The target was odorant-binding protein 37 from Obtectomera, possibly a single domain of it: MQINQLLGLLVIATCVGISHGMSRAQVKKTMSLVKNQCMPKNSVTEDQVGKIEEGVFLEDRNVMCYVACIYKNLQVVKNDKLDMGLITKQIDALYPPELKEPVKKAVSLCIHSQDNYNDLCEKVFHASKCLYEKDPASFIFP

The starting design was a 63-residue minibinder: HLSPEEIEERNQQRAHRALALAQRRNDLQQELAATGSQRVARALHRAEEAIDAVFAYVDELEQ

Backbone model:
Amino acid sequence: MQINQLLGLLVIATCVGISHGMSRAQVKKTMSLVKNQCMPKNSVTEDQVGKIEEGVFLEDRNVMCYVACIYKNLQVVKNDKLDMGLITKQIDALYPPELKEPVKKAVSLCIHSQDNYNDLCEKVFHASKCLYEKDPASFIFP
Amino acid sequence: HLSPEEIEERNQQRAHRALALAQRRNDLQQELAATGSQRVARALHRAEEAIDAVFAYVDELEQ
Repeated sequence: MQINQLLGLLVIATCVGISHGMSRAQVKKTMSLVKNQCMPKNSVTEDQVGKIEEGVFLEDRNVMCYVACIYKNLQVVKNDKLDMGLITKQIDALYPPELKEPVKKAVSLCIHSQDNYNDLCEKVFHASKCLYEKDPASFIFP
Repeated sequence: HLSPEEIEERNQQRAHRALALAQRRNDLQQELAATGSQRVARALHRAEEAIDAVFAYVDELEQ
């Protein structure tokens, strides 16, 4: 295999991998499957959590733990914090190709904000709020 | 009629199944690109059908 053939194969492989994923609606529906569990578990109402995707992050502990509950069910929490490797894996598996790089960039800018907190609910809440603030257009939440 | 607890448990299982199928689809796409295998292509198609089935059921519940 010559170097030019290898470079051509690598470009094709990366394009194929990038072009495959779920739609935005499918990502949101996956997250929404656990909303009905996370809301009563954390004693929150739709009025408190229904506008998070629009940037309304109420700094109420029950809301913070609701946000953490959603991310736990997406399997991106490890050792009582958001895990970069798990987040990257889920973005690659779930997100539409056009959102994968913007969301990964937002995550890289935001994940270290959790180091300012000891509590999982506060860690995840502030990291999630940061993700919205860095790239509202790519932010998806139930 | 399922109880509210049974509905919540089934929805959590469906969310975890969707996540697992998405990861399997991603792995199969990489393997197909590397091998060109017809067996891998058929497995990929089955994974895509299973994903569609999960979301068809979810859409029915939300109506």

The site was mostly helical. The binder's first helix ran from target Asn36 and Gln37, past Leu33 and Thr30, to a patch around target Leu74, Ala93 and Leu94 and a loop spanning His20 to Met22. Its second helix set Phe55 against target Met22, Gln26, Lys29 and Thr30, and paired Asp59 with target Lys29. All structures and binding outcomes here were computed, not measured. Substitutions and position numbers refer to the binder.

## Design 1: position 18

With leucine in place of Ala18, the design ranked far better than the start. Alanine had scarcely reached target Met22 and Thr30, whereas leucine packed against both, probably filling space with nonpolar surface. Binder His16 also gained a hydrogen bond to target Asn73, although binder Leu19 and Phe55 lost their packing on target Thr30, and binder Arg25 its bond to the backbone of target Gly21. This became the running best.

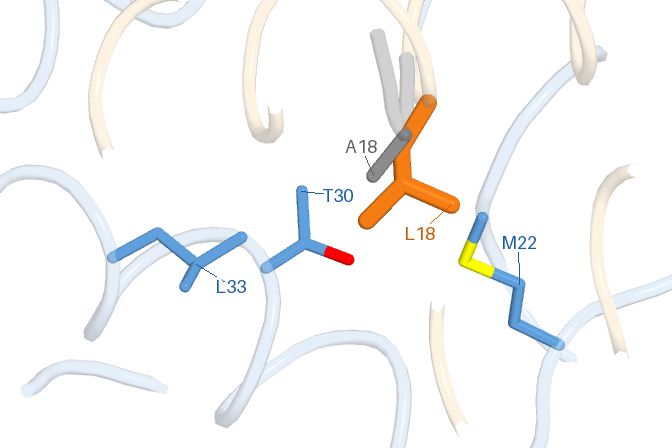
Leucine (orange) in place of Ala18 (gray), with target Met22, Thr30 and Leu33 in blue. The close-ups each come from a single predicted structure, whose polar contacts are dashed; a bond that most other predictions lack is treated as absent in the text.

## Design 2: positions 8 and 26

Asparagine in place of Glu8, with tyrosine in place of Asn26, ranked better. Asn8 stayed against target Asn36 and Gln37 and added a hydrogen bond to the former's backbone. The larger Tyr26 extended the contact with target Ala93 to Asp92. Either could explain the gain, and both were carried forward with Leu18.

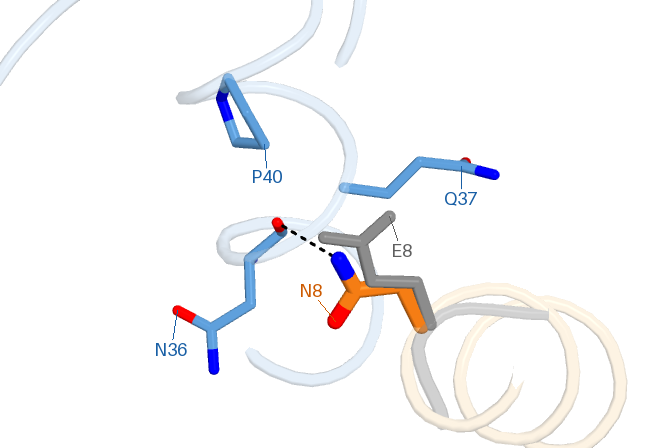
Asparagine in place of Glu8, beside target Asn36, Gln37 and Pro40.

## Design 3: positions 26 and 55

Arginine in place of Tyr26 and tyrosine in place of Phe55 ranked worse than the running best. Arg26 still met target Asp92 and Ala93. Tyr55 kept the ring's contacts and added hydrogen bonds to target Thr30 and the backbone of target Gln26, but binder Leu18 came off target Met22. The new bonds may not have repaid the cost of taking a hydroxyl out of water, though the arginine could also be responsible.

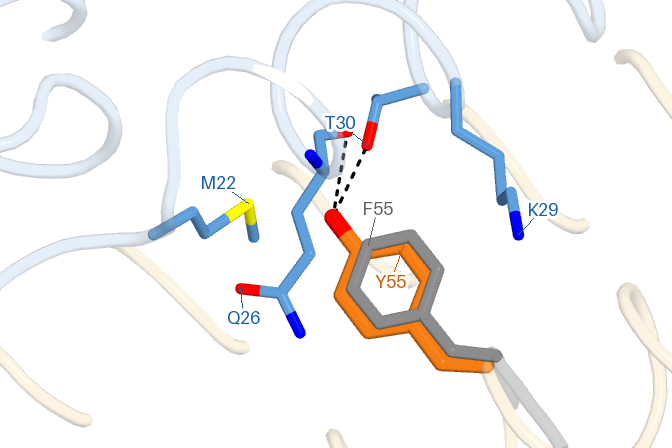
Tyrosine in place of Phe55, among target Met22, Gln26, Lys29 and Thr30.

## Design 4: positions 8 and 29

The ranking hardly moved with aspartate in place of Asn8 and glutamate in place of Gln29. Asp8 still lay against target Asn36 and Gln37 but, lacking an amide donor, lost the backbone hydrogen bond. Position 29 remained marginal. Binder Arg25 regained its bond to target Gly21, perhaps compensating. Neither substitution was kept.

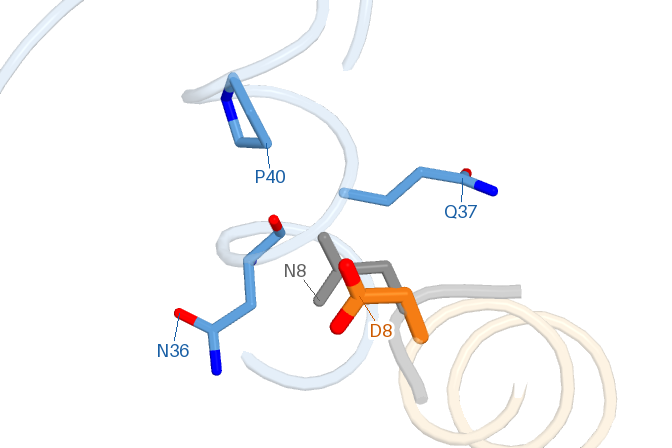
Aspartate in place of Asn8, near target Asn36, Gln37 and Pro40.

## Design 5: positions 16 and 18

Lysine in place of His16, together with glutamine in place of Leu18, ranked far worse. Histidine had hydrogen-bonded to the side chain and backbone of target Asn73; lysine only brushed target Gln75. The polar Gln18 kept contact with target Thr30 but lost Met22. Both losses plausibly mattered, in unknown shares.

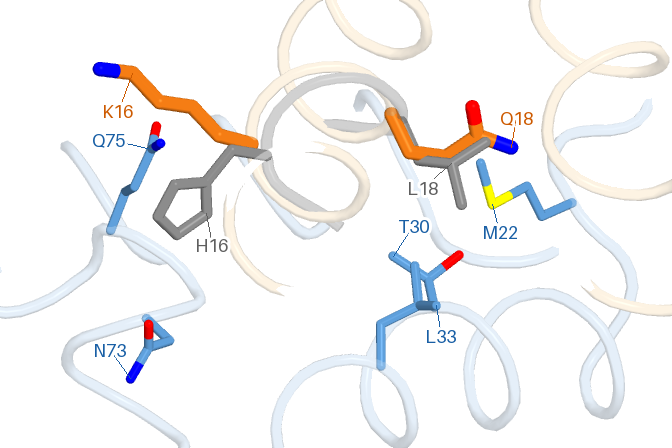
Glutamine in place of Leu18 and lysine in place of His16, with target Met22, Thr30, Asn73 and Gln75.

## Design 6: position 11

A design with tryptophan in place of Asn11 ranked worse. Both side chains rested on target Leu33, so the large ring found no new partner, and binder Gln12 lost its packing against target Gln37. The bulk may have disturbed that neighbour's fit.

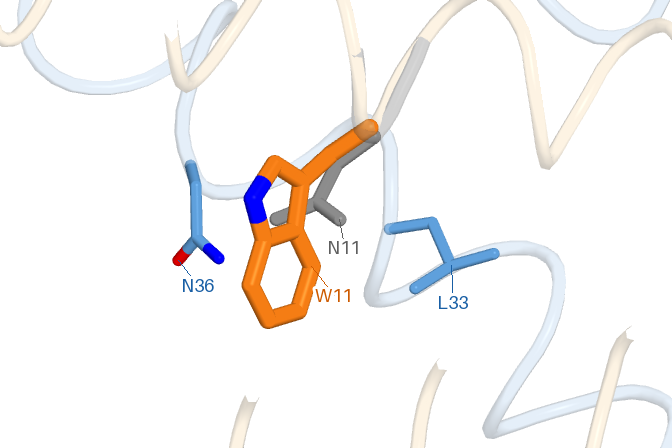
Tryptophan in place of Asn11, next to target Leu33 and Asn36.

## Design 7: positions 22 and 23

Lysine in place of Ala22 and arginine in place of Gln23 ranked far worse. Alanine had sat against target Ala93 and Leu94; lysine kept only the latter and hydrogen-bonded to target Thr30. Arg23 bonded to target Gln75 and touched Ala93, but put a positive charge near target Lys89, where glutamine had packed. Binder Leu18 and Phe55 both lost target Met22. Crowding and charge repulsion were plausible causes.

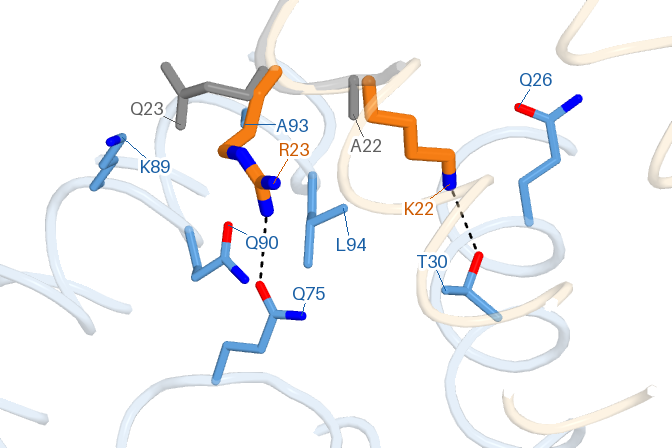
Lysine in place of Ala22 and arginine in place of Gln23, with target Thr30, Gln75, Lys89, Ala93 and Leu94.

## Design 8: positions 29 and 55

With phenylalanine in place of Gln29 and histidine in place of Phe55, the design ranked far worse. The binder could not be placed reliably, so its new contacts were unknown. Gln29 had been peripheral, while Phe55 had packed against target Met22, Gln26 and Lys29, making the smaller, more polar histidine the likelier, though unproven, cause.

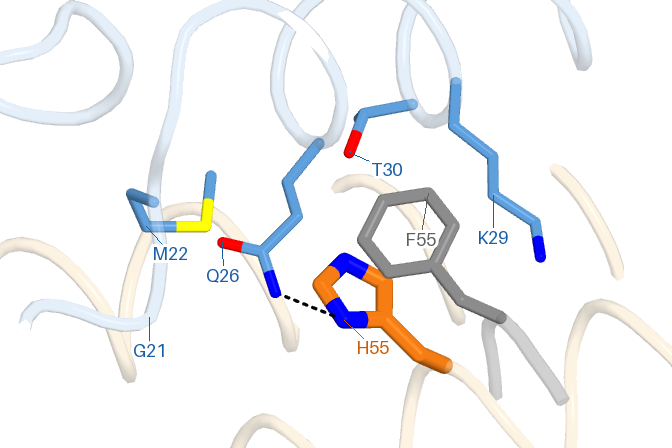
Histidine in place of Phe55, with target Met22, Gln26 and Lys29.

## Design 9: position 25

Lysine in place of Arg25 ranked about the same and was not retained. Arginine had lain against target Gly21, while lysine only grazed target Ser19 and Gly21. With the charge preserved, this loop contact seemed to matter little.

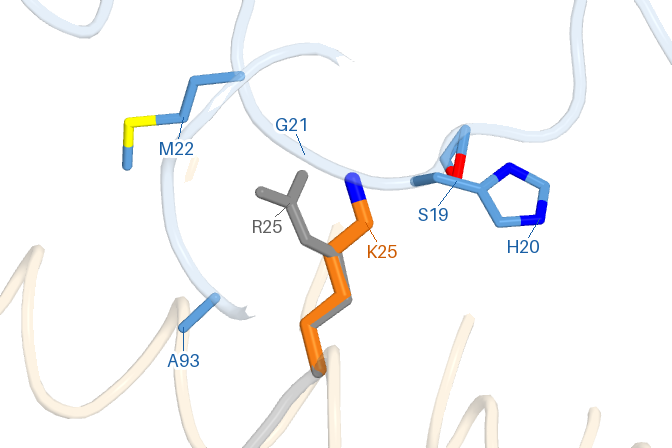
Lysine in place of Arg25, near target Ser19, His20 and Gly21.

## Design 10: positions 14 and 51

Isoleucine in place of Arg14 and leucine in place of Ile51 ranked level with the running best. Ile14 packed against target Leu33, which arginine had hardly reached, and position 51 stayed at the fringe of target Met22. Losses elsewhere, including binder Leu18's contact with target Met22, may have offset the new packing. Neither was carried forward.

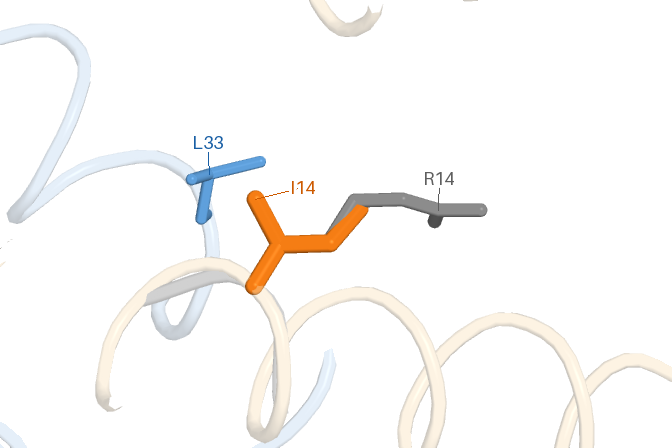
Isoleucine in place of Arg14, beside target Leu33.

## Design 11: positions 22 and 59

Pairing valine in place of Ala22 with glutamate in place of Asp59 gave a design that ranked worse. Val22 kept target Ala93 and Leu94 and reached Met22, which binder Leu18 lost. Glu59, despite its unchanged charge, gave up the salt bridge to target Lys29. Extra bulk at 22 or extra length at 59 could each have spoiled the fit.

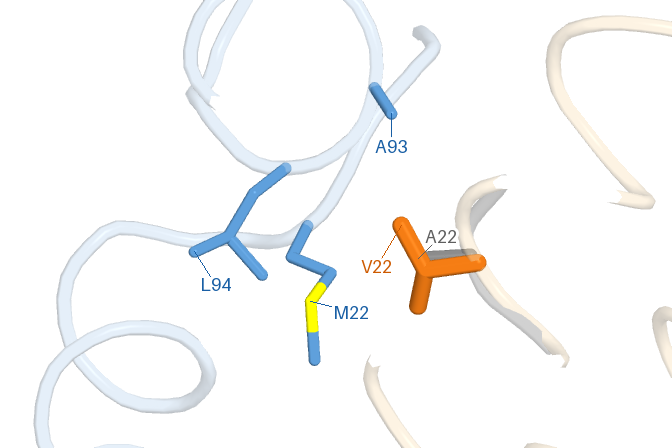
Valine in place of Ala22, with target Met22, Ala93 and Leu94.

## Design 12: positions 16 and 18

Glutamine in place of His16 and lysine in place of Leu18 ranked far worse. No trustworthy arrangement of the complex emerged, so new contacts could not explain the result. The substitutions removed the histidine bonded to target Asn73 and put a charge where leucine had met target Met22 and Thr30. As in design 5, at least one of these positions appeared important.

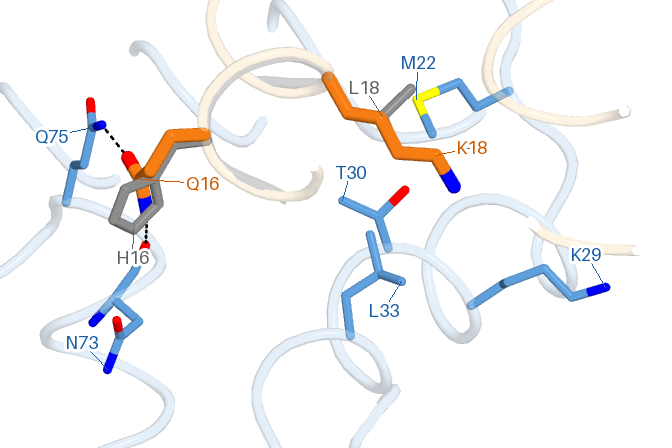
Lysine in place of Leu18 and glutamine in place of His16, with target Met22, Thr30 and Asn73.

## Design 13: position 9

Aspartate in place of Glu9 left the ranking essentially unchanged. It hydrogen-bonded to target Gln37, which glutamate had only skimmed. A bond at the interface's edge competes with water, which may be why it added little. Glu9 stayed.

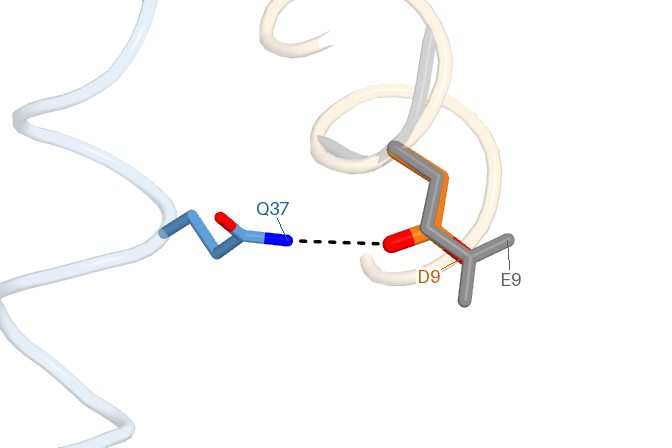
Aspartate in place of Glu9, near target Gln37.

## Design 14: position 19

Asparagine in place of Leu19 ranked far worse. Leucine had nestled against target Leu74, Gln75 and Leu94. Asparagine traded that packing for a hydrogen bond to the backbone of target Asn73, and binder Gln23 gained one to the backbone of target Lys89. This lone substitution suggested that polar bonds could not replace leucine's fit on a largely hydrophobic patch.

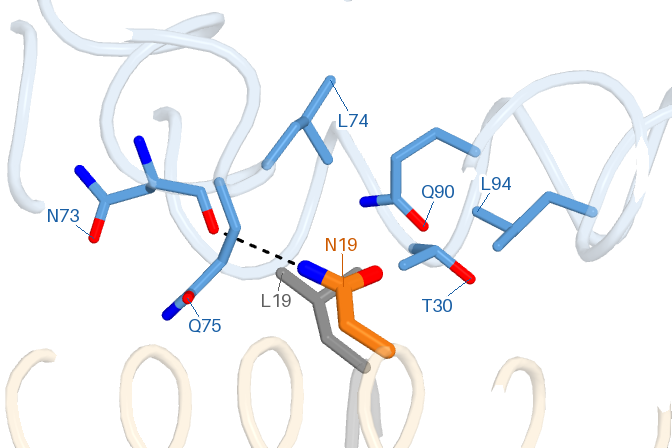
Asparagine in place of Leu19, among target Asn73, Leu74, Gln75 and Leu94.

## Design 15: positions 23 and 55

The design carrying aspartate in place of Gln23 and glutamine in place of Phe55 ranked far worse. Asp23 hardly reached target Lys89, despite their opposite charges. Gln55 kept target Gln26 but lost Met22 and Lys29. New contacts, including a salt bridge from binder Asp27 to target Lys89, did not compensate. Losing the aromatic ring probably contributed, though its effect was not isolated.

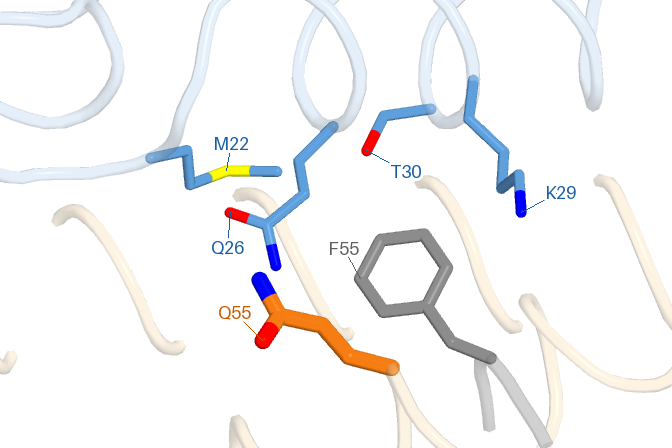
Glutamine in place of Phe55, with target Met22, Gln26 and Lys29.

## Design 16: positions 19 and 55

Phenylalanine in place of Leu19 and valine in place of Phe55 ranked far worse. Phe19 kept leucine's partners and added target Thr30 and Gln90, while the smaller Val55 lost target Lys29. The binder shifted, and its Asn8 came away from target Asn36 and Gln37. Adding bulk on one helix while removing it from the other may have unseated the binder.

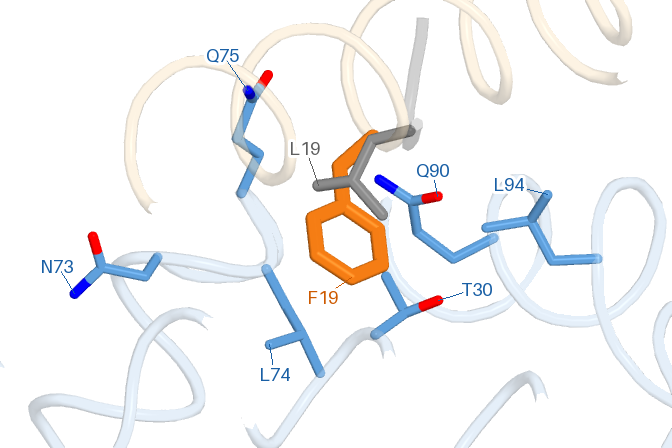
Phenylalanine in place of Leu19, with target Thr30, Leu74, Gln75, Gln90 and Leu94.

## Design 17: position 30

With lysine in place of Gln30, the design ranked about the same. Neither side chain made a lasting contact with the target, which probably explained the indifference. Gln30 was kept.

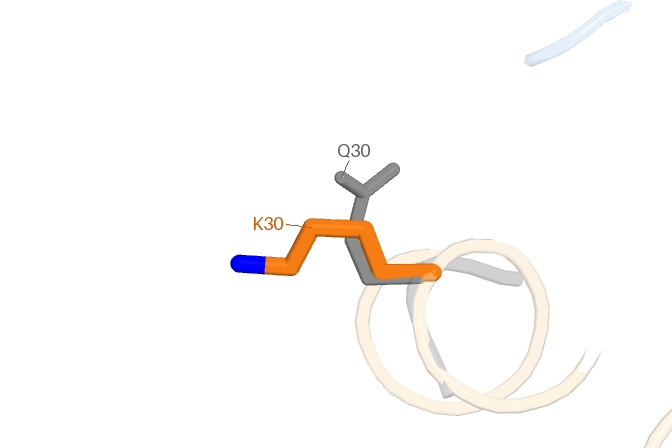
Lysine in place of Gln30, with no target residue close enough to draw.

## Design 18: positions 26 and 32

Leucine in place of Tyr26 and tryptophan in place of Leu32 ranked on a par with the running best. Leu26 covered target Asp92 and Ala93 as tyrosine had. Trp32 reached target Val16 from a previously unengaged position, and binder Arg25 bonded to the backbone of target Ala93. The contacts did not explain the lack of gain, and neither substitution was kept.

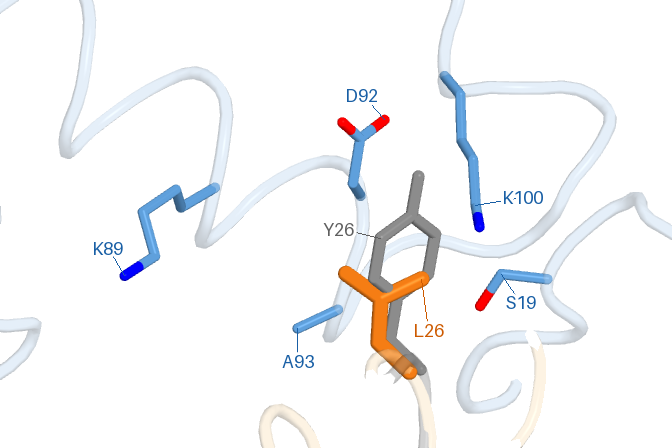
Leucine in place of Tyr26, near target Asp92 and Ala93.

## The overall best and what the target wants

Design 2 was the overall best and ranked far better than the start, with a confidently predicted interface: HLSPEEINERNQQRAHRLLALAQRRYDLQQELAATGSQRVARALHRAEEAIDAVFAYVDELEQ

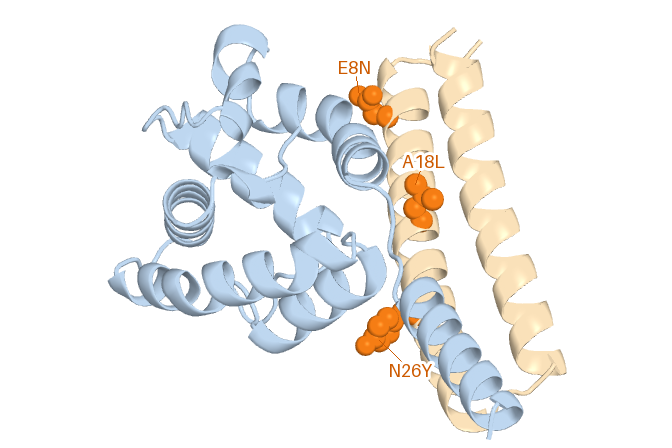
The final complex, with the target pale blue, the binder pale orange and its substituted Asn8, Leu18 and Tyr26 as orange spheres.

The predictions favored a closely fitted nonpolar centre. The clearest evidence was for leucine at 18, against target Met22 and Thr30, and leucine at 19, against target Leu74, Gln75 and Leu94. Paired substitutions also pointed to phenylalanine at 55, a small alanine at 22, histidine at 16 bonded to target Asn73, and aspartate at 59 bridging to target Lys29. Every design replacing one of these ranked worse or far worse, though none was changed alone. Asparagine at 8 and tyrosine at 26 helped as a pair, while designs with aspartate at 8 or leucine at 26 ranked similarly. Positions 9, 14, 25, 30, 32 and 51 appeared tolerant of what was tried.

For predicted binding, the things to avoid were polar or charged side chains at 18 and 19, tryptophan at 11 and, less certainly, added bulk at 19 or 22, smaller or more polar residues at 55, and positive charge beside target Lys89. The predictions favored preserving the central packing over adding hydrogen bonds at its expense.